# Shaping a nanobody against a Bacillota terminase

The starting design is a 114-residue nanobody that lies across several strands of a terminase from Bacillota, using its CDR loops and part of its framework. All structures and binding effects here come from prediction, not measurement, and may be mistaken.

Target sequence: MSKGNQYWNGSNGNIWVNDSEWDKVKSFEVKMVIEWEDVPNGMTTDRVLLGYGYEGSFSYRKSDKNYNKAIDLLFAEYVAGRVPDVTIIGKAFNRATGKTQRIKVTNITFDELALQSWEEKSVGEVEMPFKASEVEILQ

Starting nanobody: QVQLVESGGGLVQAGGSLRLSCAASGSIFIFISMGWYRQAPGKQRELVAAISNKGKIIYADSVKGRFTLSRDNAKNTVYLQMNSLKPEDTAVYYCNVRRGDSYWGQGTQVTVSS

Modelled complex:
Amino acid sequence: MSKGNQYWNGSNGNIWVNDSEWDKVKSFEVKMVIEWEDVPNGMTTDRVLLGYGYEGSFSYRKSDKNYNKAIDLLFAEYVAGRVPDVTIIGKAFNRATGKTQRIKVTNITFDELALQSWEEKSVGEVEMPFKASEVEILQ
Amino acid sequence: QVQLVESGGGLVQAGGSLRLSCAASGSIFIFISMGWYRQAPGKQRELVAAISNKGKIIYADSVKGRFTLSRDNAKNTVYLQMNSLKPEDTAVYYCNVRRGDSYWGQGTQVTVSS
Repeated sequence: MSKGNQYWNGSNGNIWVNDSEWDKVKSFEVKMVIEWEDVPNGMTTDRVLLGYGYEGSFSYRKSDKNYNKAIDLLFAEYVAGRVPDVTIIGKAFNRATGKTQRIKVTNITFDELALQSWEEKSVGEVEMPFKASEVEILQ
Repeated sequence: QVQLVESGGGLVQAGGSLRLSCAASGSIFIFISMGWYRQAPGKQRELVAAISNKGKIIYADSVKGRFTLSRDNAKNTVYLQMNSLKPEDTAVYYCNVRRGDSYWGQGTQVTVSS
């Protein structure tokens, strides 16, 4: 098996939106997304790595008061045409290597932020899908 | 709801130049890959050039030295400068952008007359 595609499952991470810090996320996962290109090489075709990024999700409980504040901040920034800095830091199990690592996930962005406000009476966990630019191994 | 708007195609004499552009709307994401493919009548679609979010650029051998690919992430737009055009470059040119999912433009005709 190729273990080149990195995949992390984490818990109890911290999330930052610009200078604002949240207490915790309940869980998060992050996986590497790789784009390849097929390039002719004589009589064969080489599969060349072109670029990569990351995608994932995190979850929180509706009872976490700091999430409402952070969601309101994200919504206001997107309406104003700005993309705030969003970062998650936490311990995560790397499925590709079998190691537990402390990781930092940076340049997190969201496509579907506004849909979650329509379910405000739901109880339990809310899942936030995202895309990210980099994952840094801290320890 | 990613939508691609291609422009810049047309008819040009051999040796001439054209500049294609493709703007992606409906996403704030930076795509991992942006580029151009082409398809001439009776032939399979082939890569012309692709540029990554990390700055790597791949050109087909047939266009190296004549075509230059660039991207503007702030405008979510990819550009193909095509110089020293040959009749063999005649094709429909398709914009392609990718980040897990793949999106294609409607195509723009480039015709190079002798």

Numbering runs sequentially along each chain, without an antibody scheme. In CDR1, Ile28 touches the target's Tyr78, Phe29 its Asp111 and Lys131, and Ile32 its Val33, Glu35 and Gly51 to Gly53. CDR2 follows the target strand from Val48 to Tyr52. In CDR3, Arg98 reaches the target's Glu35 and Glu37, while Arg99 lies against its Lys131. Framework residues Tyr37 and Leu47 also meet the target's Glu37.

Each mutant is built from, and compared with, the running best.

## CDR2 and position 99 of CDR3

What happens when S52F, K56M and R99W are made together? The mutant ranks far lower, and the starting design stays. The binder's Ser52 and Lys56 originally hydrogen bond to the target backbone at Leu50 and Leu49, and Arg99 does so at Tyr54 and Ala132. The replacements are all more hydrophobic, but with no reliable model of the complex, the loss cannot be assigned to any one of them.

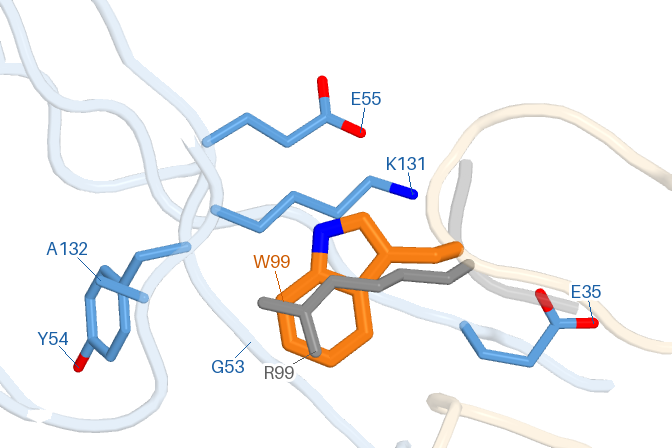
R99W near target Gly53, Tyr54, Lys131 and Ala132, with the old side chain gray, the new one orange and target residues blue. The close-ups each come from a single predicted structure, whose polar contacts are dashed; the text follows the consensus of the predictions, so the two can differ.

How does R99F fare alone? It is predicted to strengthen binding greatly and becomes the running best. Phenylalanine gives up arginine's hydrogen bonds but settles against the target's Val33, Gly53, Tyr54 and Lys131. A flat ring plausibly covers this patch better, especially where glycine leaves the strand exposed, and it also removes a positive charge from beside the target's lysine.

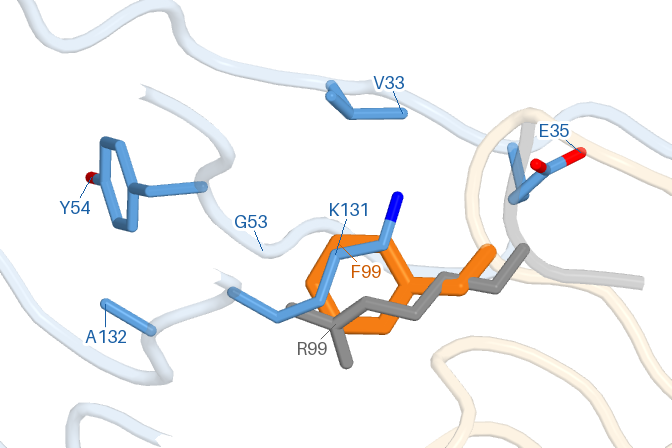
R99F among target Val33, Gly53, Tyr54 and Lys131.

And if that position becomes valine, with F99V? The mutant is expected to be a much weaker binder, so Phe99 stays. No convincing complex emerges. Valine is short and branched, and probably cannot span the target surface from Val33 to Lys131 as the ring does. Being hydrophobic is apparently not enough here.

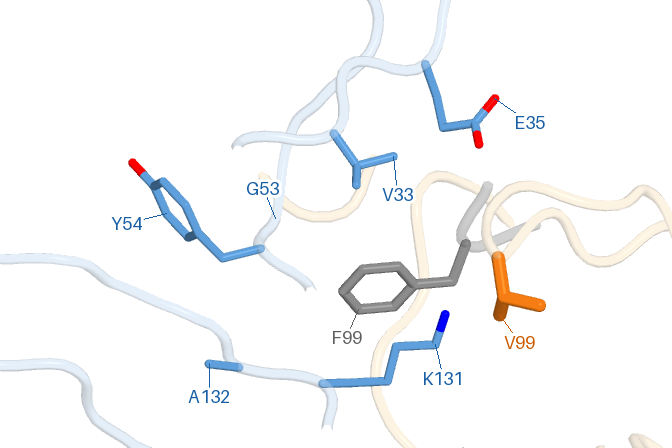
F99V laid onto the earlier design's pose, near target Val33, Gly53, Tyr54 and Lys131.

## Around the target's Glu35 and Glu37

What does S33L do in CDR1? It is predicted to be tolerated, ranking about the same, and is not adopted. The binder's serine only grazes the target's Leu50, whereas leucine rests against both Leu50 and Glu35. Meanwhile the binder's Lys56 loses its hydrogen bond to target Leu49, and Ile58 leaves target Val48. These gains and losses may cancel.

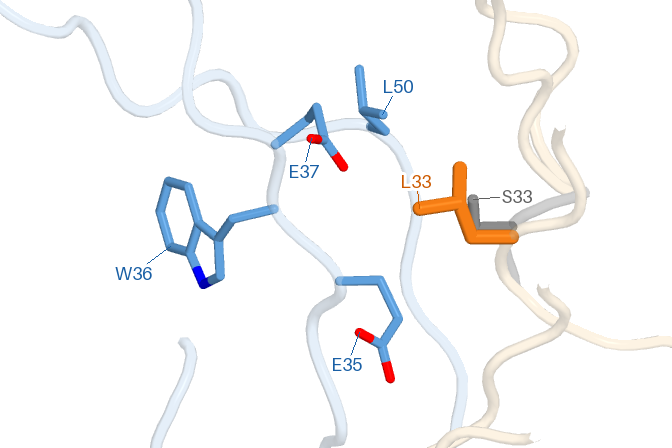
S33L beside target Glu35, Glu37 and Leu50.

Next comes R98H in CDR3: how does it compare? It ranks far lower and is dropped. In the running best, Arg98 forms salt bridges with the target's Glu35 and Glu37 and hydrogen bonds to the backbone of Trp36. Histidine, shorter and mostly uncharged, keeps only a contact with Glu35. The binder's Lys56 also slips off target Leu50, and Phe99 off target Val33. This acidic patch seems to need arginine's reach and charge.

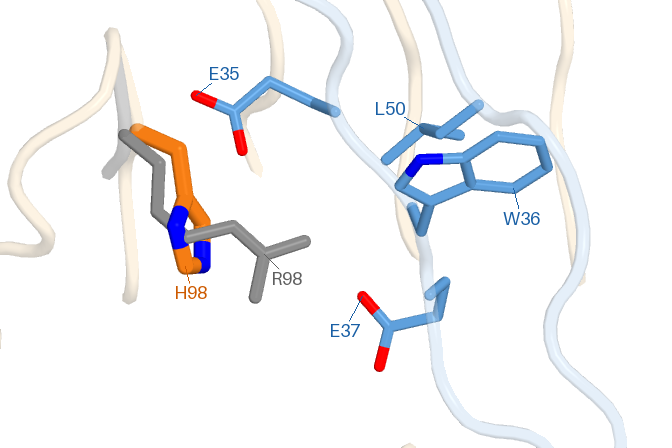
R98H facing target Glu35, Trp36 and Glu37.

What about F29Y, S33A and R98I in combination? They are predicted to be highly damaging, and none is kept. The binder's Phe29 has been lying against the target's Thr109, Phe110, Asp111 and Lys131, but this mutant cannot be placed with confidence. Isoleucine cannot reproduce the salt bridges of Arg98, making it a natural suspect, though the three mutations are not separated.

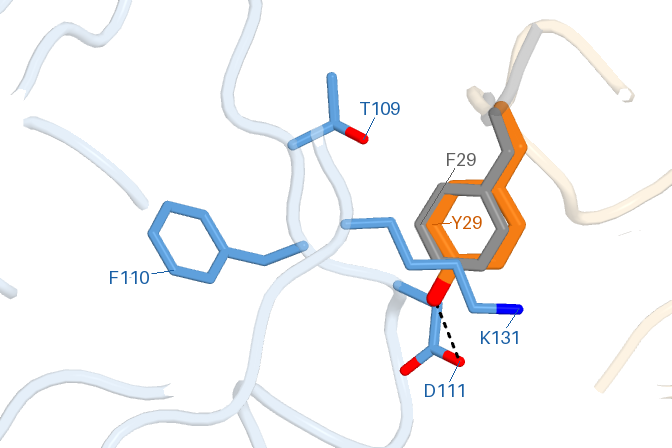
F29Y near target Thr109, Phe110, Asp111 and Lys131.

Where does R98G leave the design? Predicted binding weakens sharply, so Arg98 remains. Glycine offers no side chain to the target's Glu35, Trp36 or Glu37 and may loosen the loop, and the binding position becomes uncertain. Together with the histidine mutant, this suggests that arginine anchors the interface.

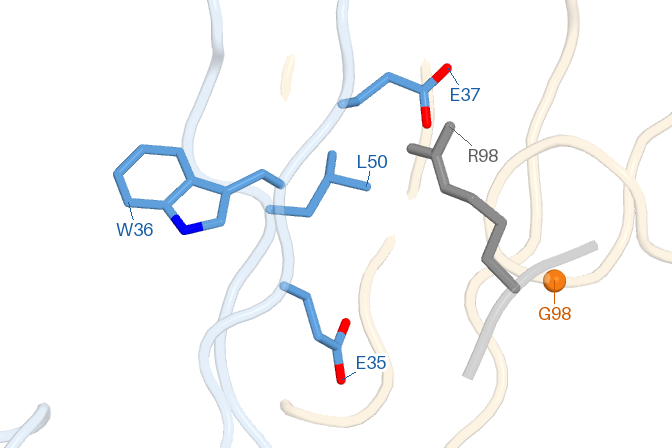
R98G opposite target Glu35, Trp36 and Glu37.

## CDR2 and the strand through the target's Leu50

How do S52M, K54W and K56F perform as a set? The mutant ranks much lower and is set aside. It removes the binder side chains that hydrogen bond to the target backbone at Leu49 and Leu50, along with Lys54's salt bridge to target Glu134. No dependable arrangement is found. Bulky hydrophobic groups may suit this exposed strand poorly, but their individual effects are unknown.

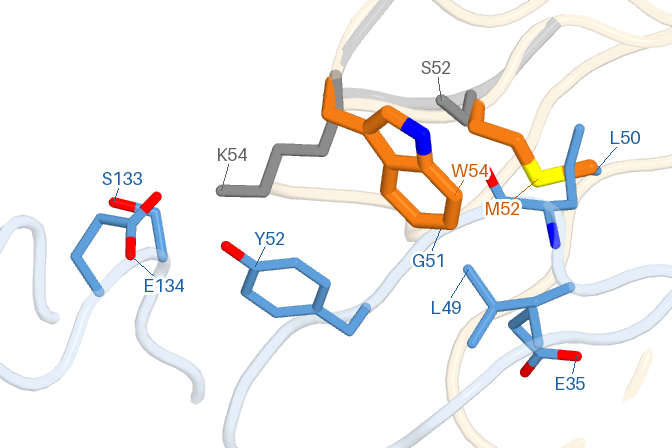
K54W and S52M laid onto the earlier design's pose, near target Leu49, Leu50, Tyr52 and Glu134.

What follows from the single mutation I51F? A far weaker binder is expected, and Ile51 stays. This binder residue hardly meets the target, just brushing Leu50, so its contacts do not explain why the mutant lacks a credible complex. The position usually points into a nanobody's core, where a larger ring could distort CDR2.

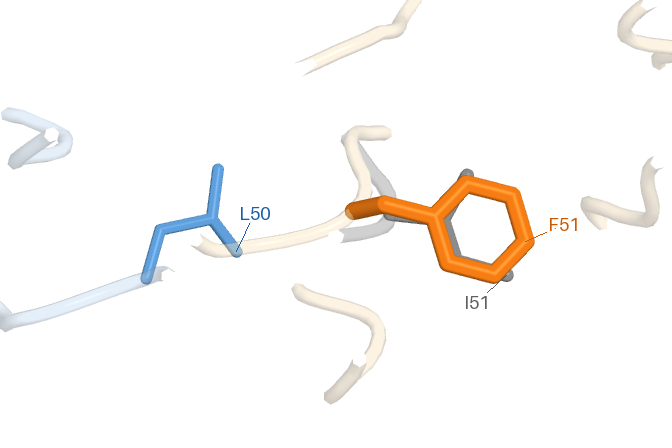
I51F laid onto the earlier design's pose, beside target Leu50.

## CDR1 and the neighboring loops

Suppose F29Y and S52T are combined with F99R: what then? Together they are predicted to weaken binding greatly, and the running best is unchanged. The first two are modest changes, beside the target's Asp111 and Leu50 respectively, while the third undoes the favorable ring at binder position 99. That reversal probably contributes, although no trustworthy model is available to apportion the effects.

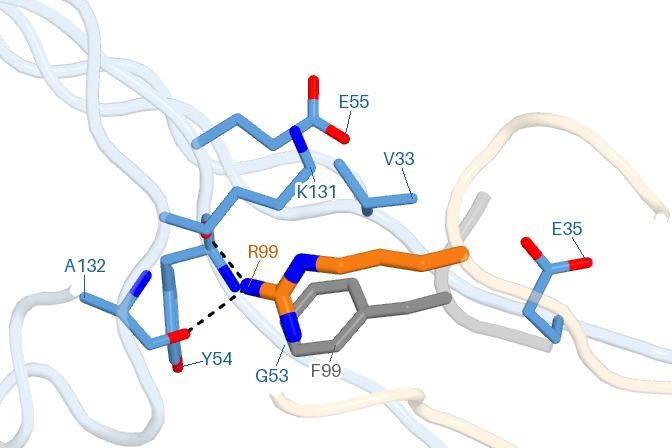
F99R near target Val33, Gly53, Tyr54 and Lys131.

What is the effect of I28N, F29Y and S33V, all in CDR1? The trio is predicted to be advantageous, and all three join the running best. The binder's Asn28 keeps isoleucine's contacts with target Tyr78 and Val83 but leaves Thr109. Tyr29 covers the same target residues as phenylalanine. The binder's Val33 rests on target Glu35 and Leu50, filling space that serine left open.

Elsewhere, Phe99 gains a backbone hydrogen bond to target Lys131, and Ile58 loses touch with target Glu37. No single mutation can take the credit, but F29Y, present in two low-ranking mutants, can evidently be accommodated.

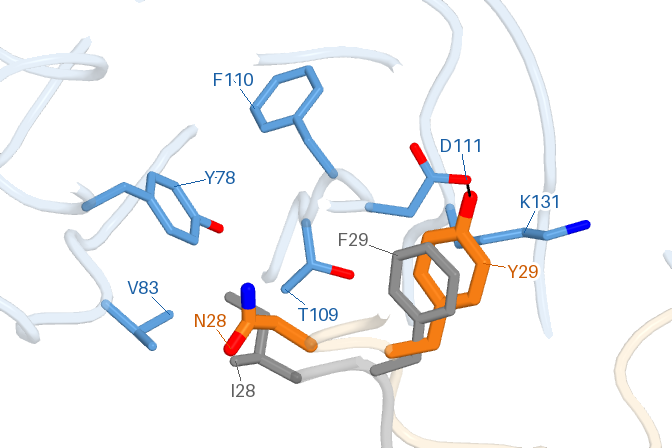
F29Y and I28N beside target Tyr78, Val83, Thr109, Phe110, Asp111 and Lys131.

Where do N28R, I32P and G100N rank? Far lower, and they are discarded. The binder's Arg28 trades target Tyr78 for Pro84, and Pro32 loses isoleucine's contacts with target Val33 and Gly53. Asn100 adds a hydrogen bond to target Glu55, and Tyr29 adds one to the backbone of target Ala132. However, Arg98 loses its salt bridge to target Glu35, and Lys56 its bond to target Leu49. New hydrogen bonds apparently do not make up for a disturbed center.

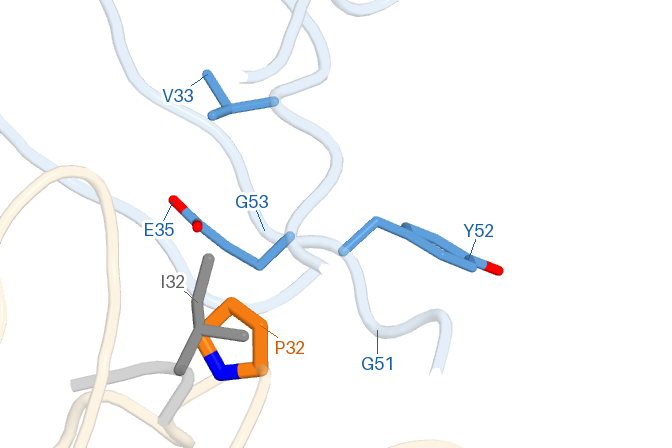
I32P against target Val33, Glu35, Gly51, Tyr52 and Gly53.

How does the design respond to G26M, K54S and F99V? Binding is predicted to weaken severely, so none carries forward. The binder's Gly26 only skims target Asp111 and Glu112, while serine at 54 cannot replace the salt bridge to target Glu134. The mutant's placement is unresolved. Since F99V alone already caused a large drop, the other two mutations are hard to judge.

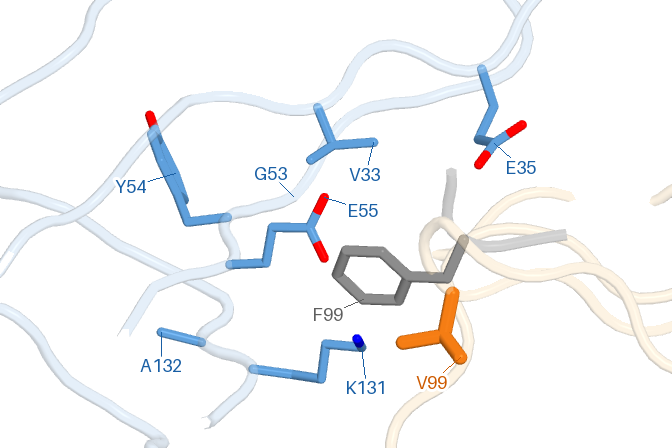
F99V near target Val33, Gly53, Tyr54 and Lys131.

What comes of Y29A, K54Y and I58T? Predicted binding is essentially unchanged, and the running best stays. The binder's Ala29 makes only glancing contact where tyrosine lay. Its Tyr54 rests on target Gly51 and Tyr52 without the salt bridge, and Thr58 keeps only target Leu50, from which Ser52 and Lys56 withdraw. In return, the binder's Ser27 and Asn28 hydrogen bond to target Asp111, and Ile30 reaches target Asn107. CDR1 seems able to compensate with different contacts.

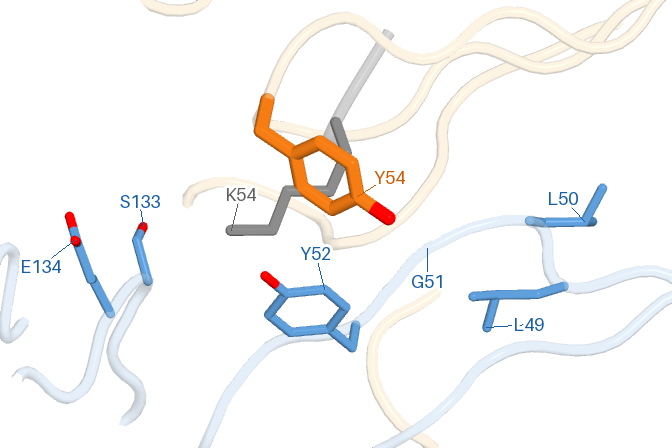
K54Y near target Gly51, Tyr52 and Glu134.

What does I32K do by itself? The mutant ranks far lower and is not retained. The binder's isoleucine sits against the target's Val33, Glu35, Gly51, Tyr52 and Gly53, and with lysine there is no well-defined complex. Despite the nearby glutamate, this close-fitting site likely favors a compact hydrophobic group over a long, charged one.

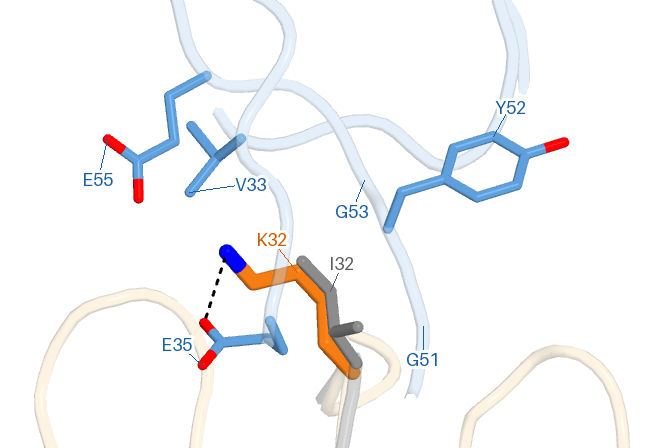
I32K among target Val33, Glu35, Gly51, Tyr52 and Gly53.

How about S27K, Y29R and F99M together? This mutant is expected to be a far weaker binder and is left behind. Binder position 27 makes no lasting contact either way. Arg29 forms a salt bridge with target Asp111, but abandons Thr109 and Phe110 and brings positive charge close to Lys131. Met99 loses target Gly53 and the backbone hydrogen bond to Lys131, and the binder's Tyr37 fits less closely against target Glu37. Charge repulsion and poorer packing could both contribute.

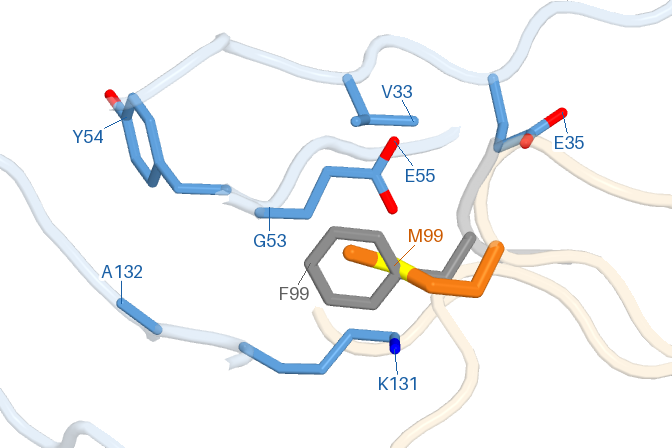
F99M beside target Val33, Gly53, Tyr54 and Lys131.

## Side chains near the target's Leu50

What difference does S52A make? The prediction is neutral, and Ser52 is kept. Alanine still touches the target's Leu50 but cannot form serine's hydrogen bond to its backbone, so that bond appears dispensable. Small size may matter more, although larger residues here were only tried alongside other mutations.

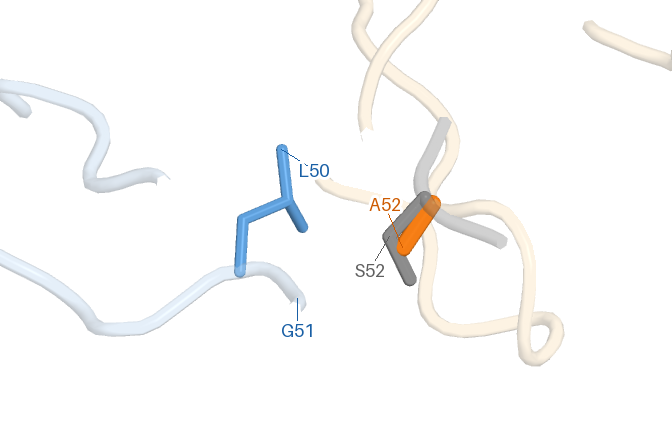
S52A next to target Leu50 and Gly51.

And how does V33P fare in CDR1? It is predicted to be very damaging, so valine stays. The binder's Val33 lies against target Glu35 and Leu50, whereas the proline mutant has no reliable fit. Serine, leucine and valine are all accommodated here, which suggests that the trouble lies in proline's constrained backbone and missing amide hydrogen.

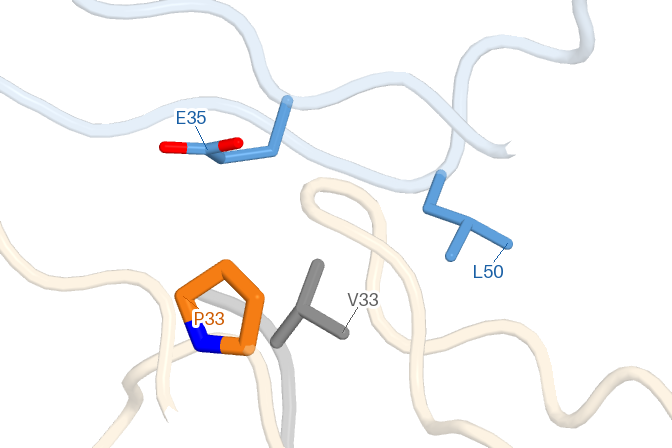
V33P laid onto the earlier design's pose, near target Glu35 and Leu50.

## What this target wants from a binder

The overall best design carries I28N, F29Y, S33V and R99F. It ranks far higher than the start, and its interface is modelled with confidence.

Final nanobody: QVQLVESGGGLVQAGGSLRLSCAASGSNYIFIVMGWYRQAPGKQRELVAAISNKGKIIYADSVKGRFTLSRDNAKNTVYLQMNSLKPEDTAVYYCNVRFGDSYWGQGTQVTVSS

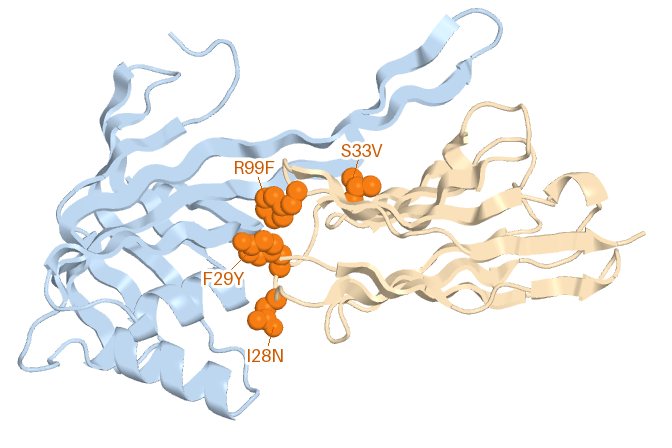
The whole final complex, with the target pale blue, the binder pale orange and side chains that differ from the start as orange spheres.

The predictions favor a center built on binder positions 32, 98 and 99. Position 32 suits a compact hydrophobic isoleucine against the target's Val33 and Gly51 to Gly53. Position 98 calls for arginine, long and positive, to reach the target's Glu35 and Glu37. Position 99 does best with phenylalanine's flat ring across the target's Val33, Gly53, Tyr54 and Lys131.

The surroundings look more flexible. Asn28, Tyr29 and Val33 are favored as a group in the binder's CDR1, position 52 accepts serine or alanine, and positions 29, 54 and 58 can change together with little predicted effect.

The predictions argue against lysine at binder position 32, proline at 33, phenylalanine at 51, histidine or glycine at 98, and valine at 99. Loading CDR2 with several large hydrophobic side chains also looks unfavorable, though that evidence comes only from combined mutations.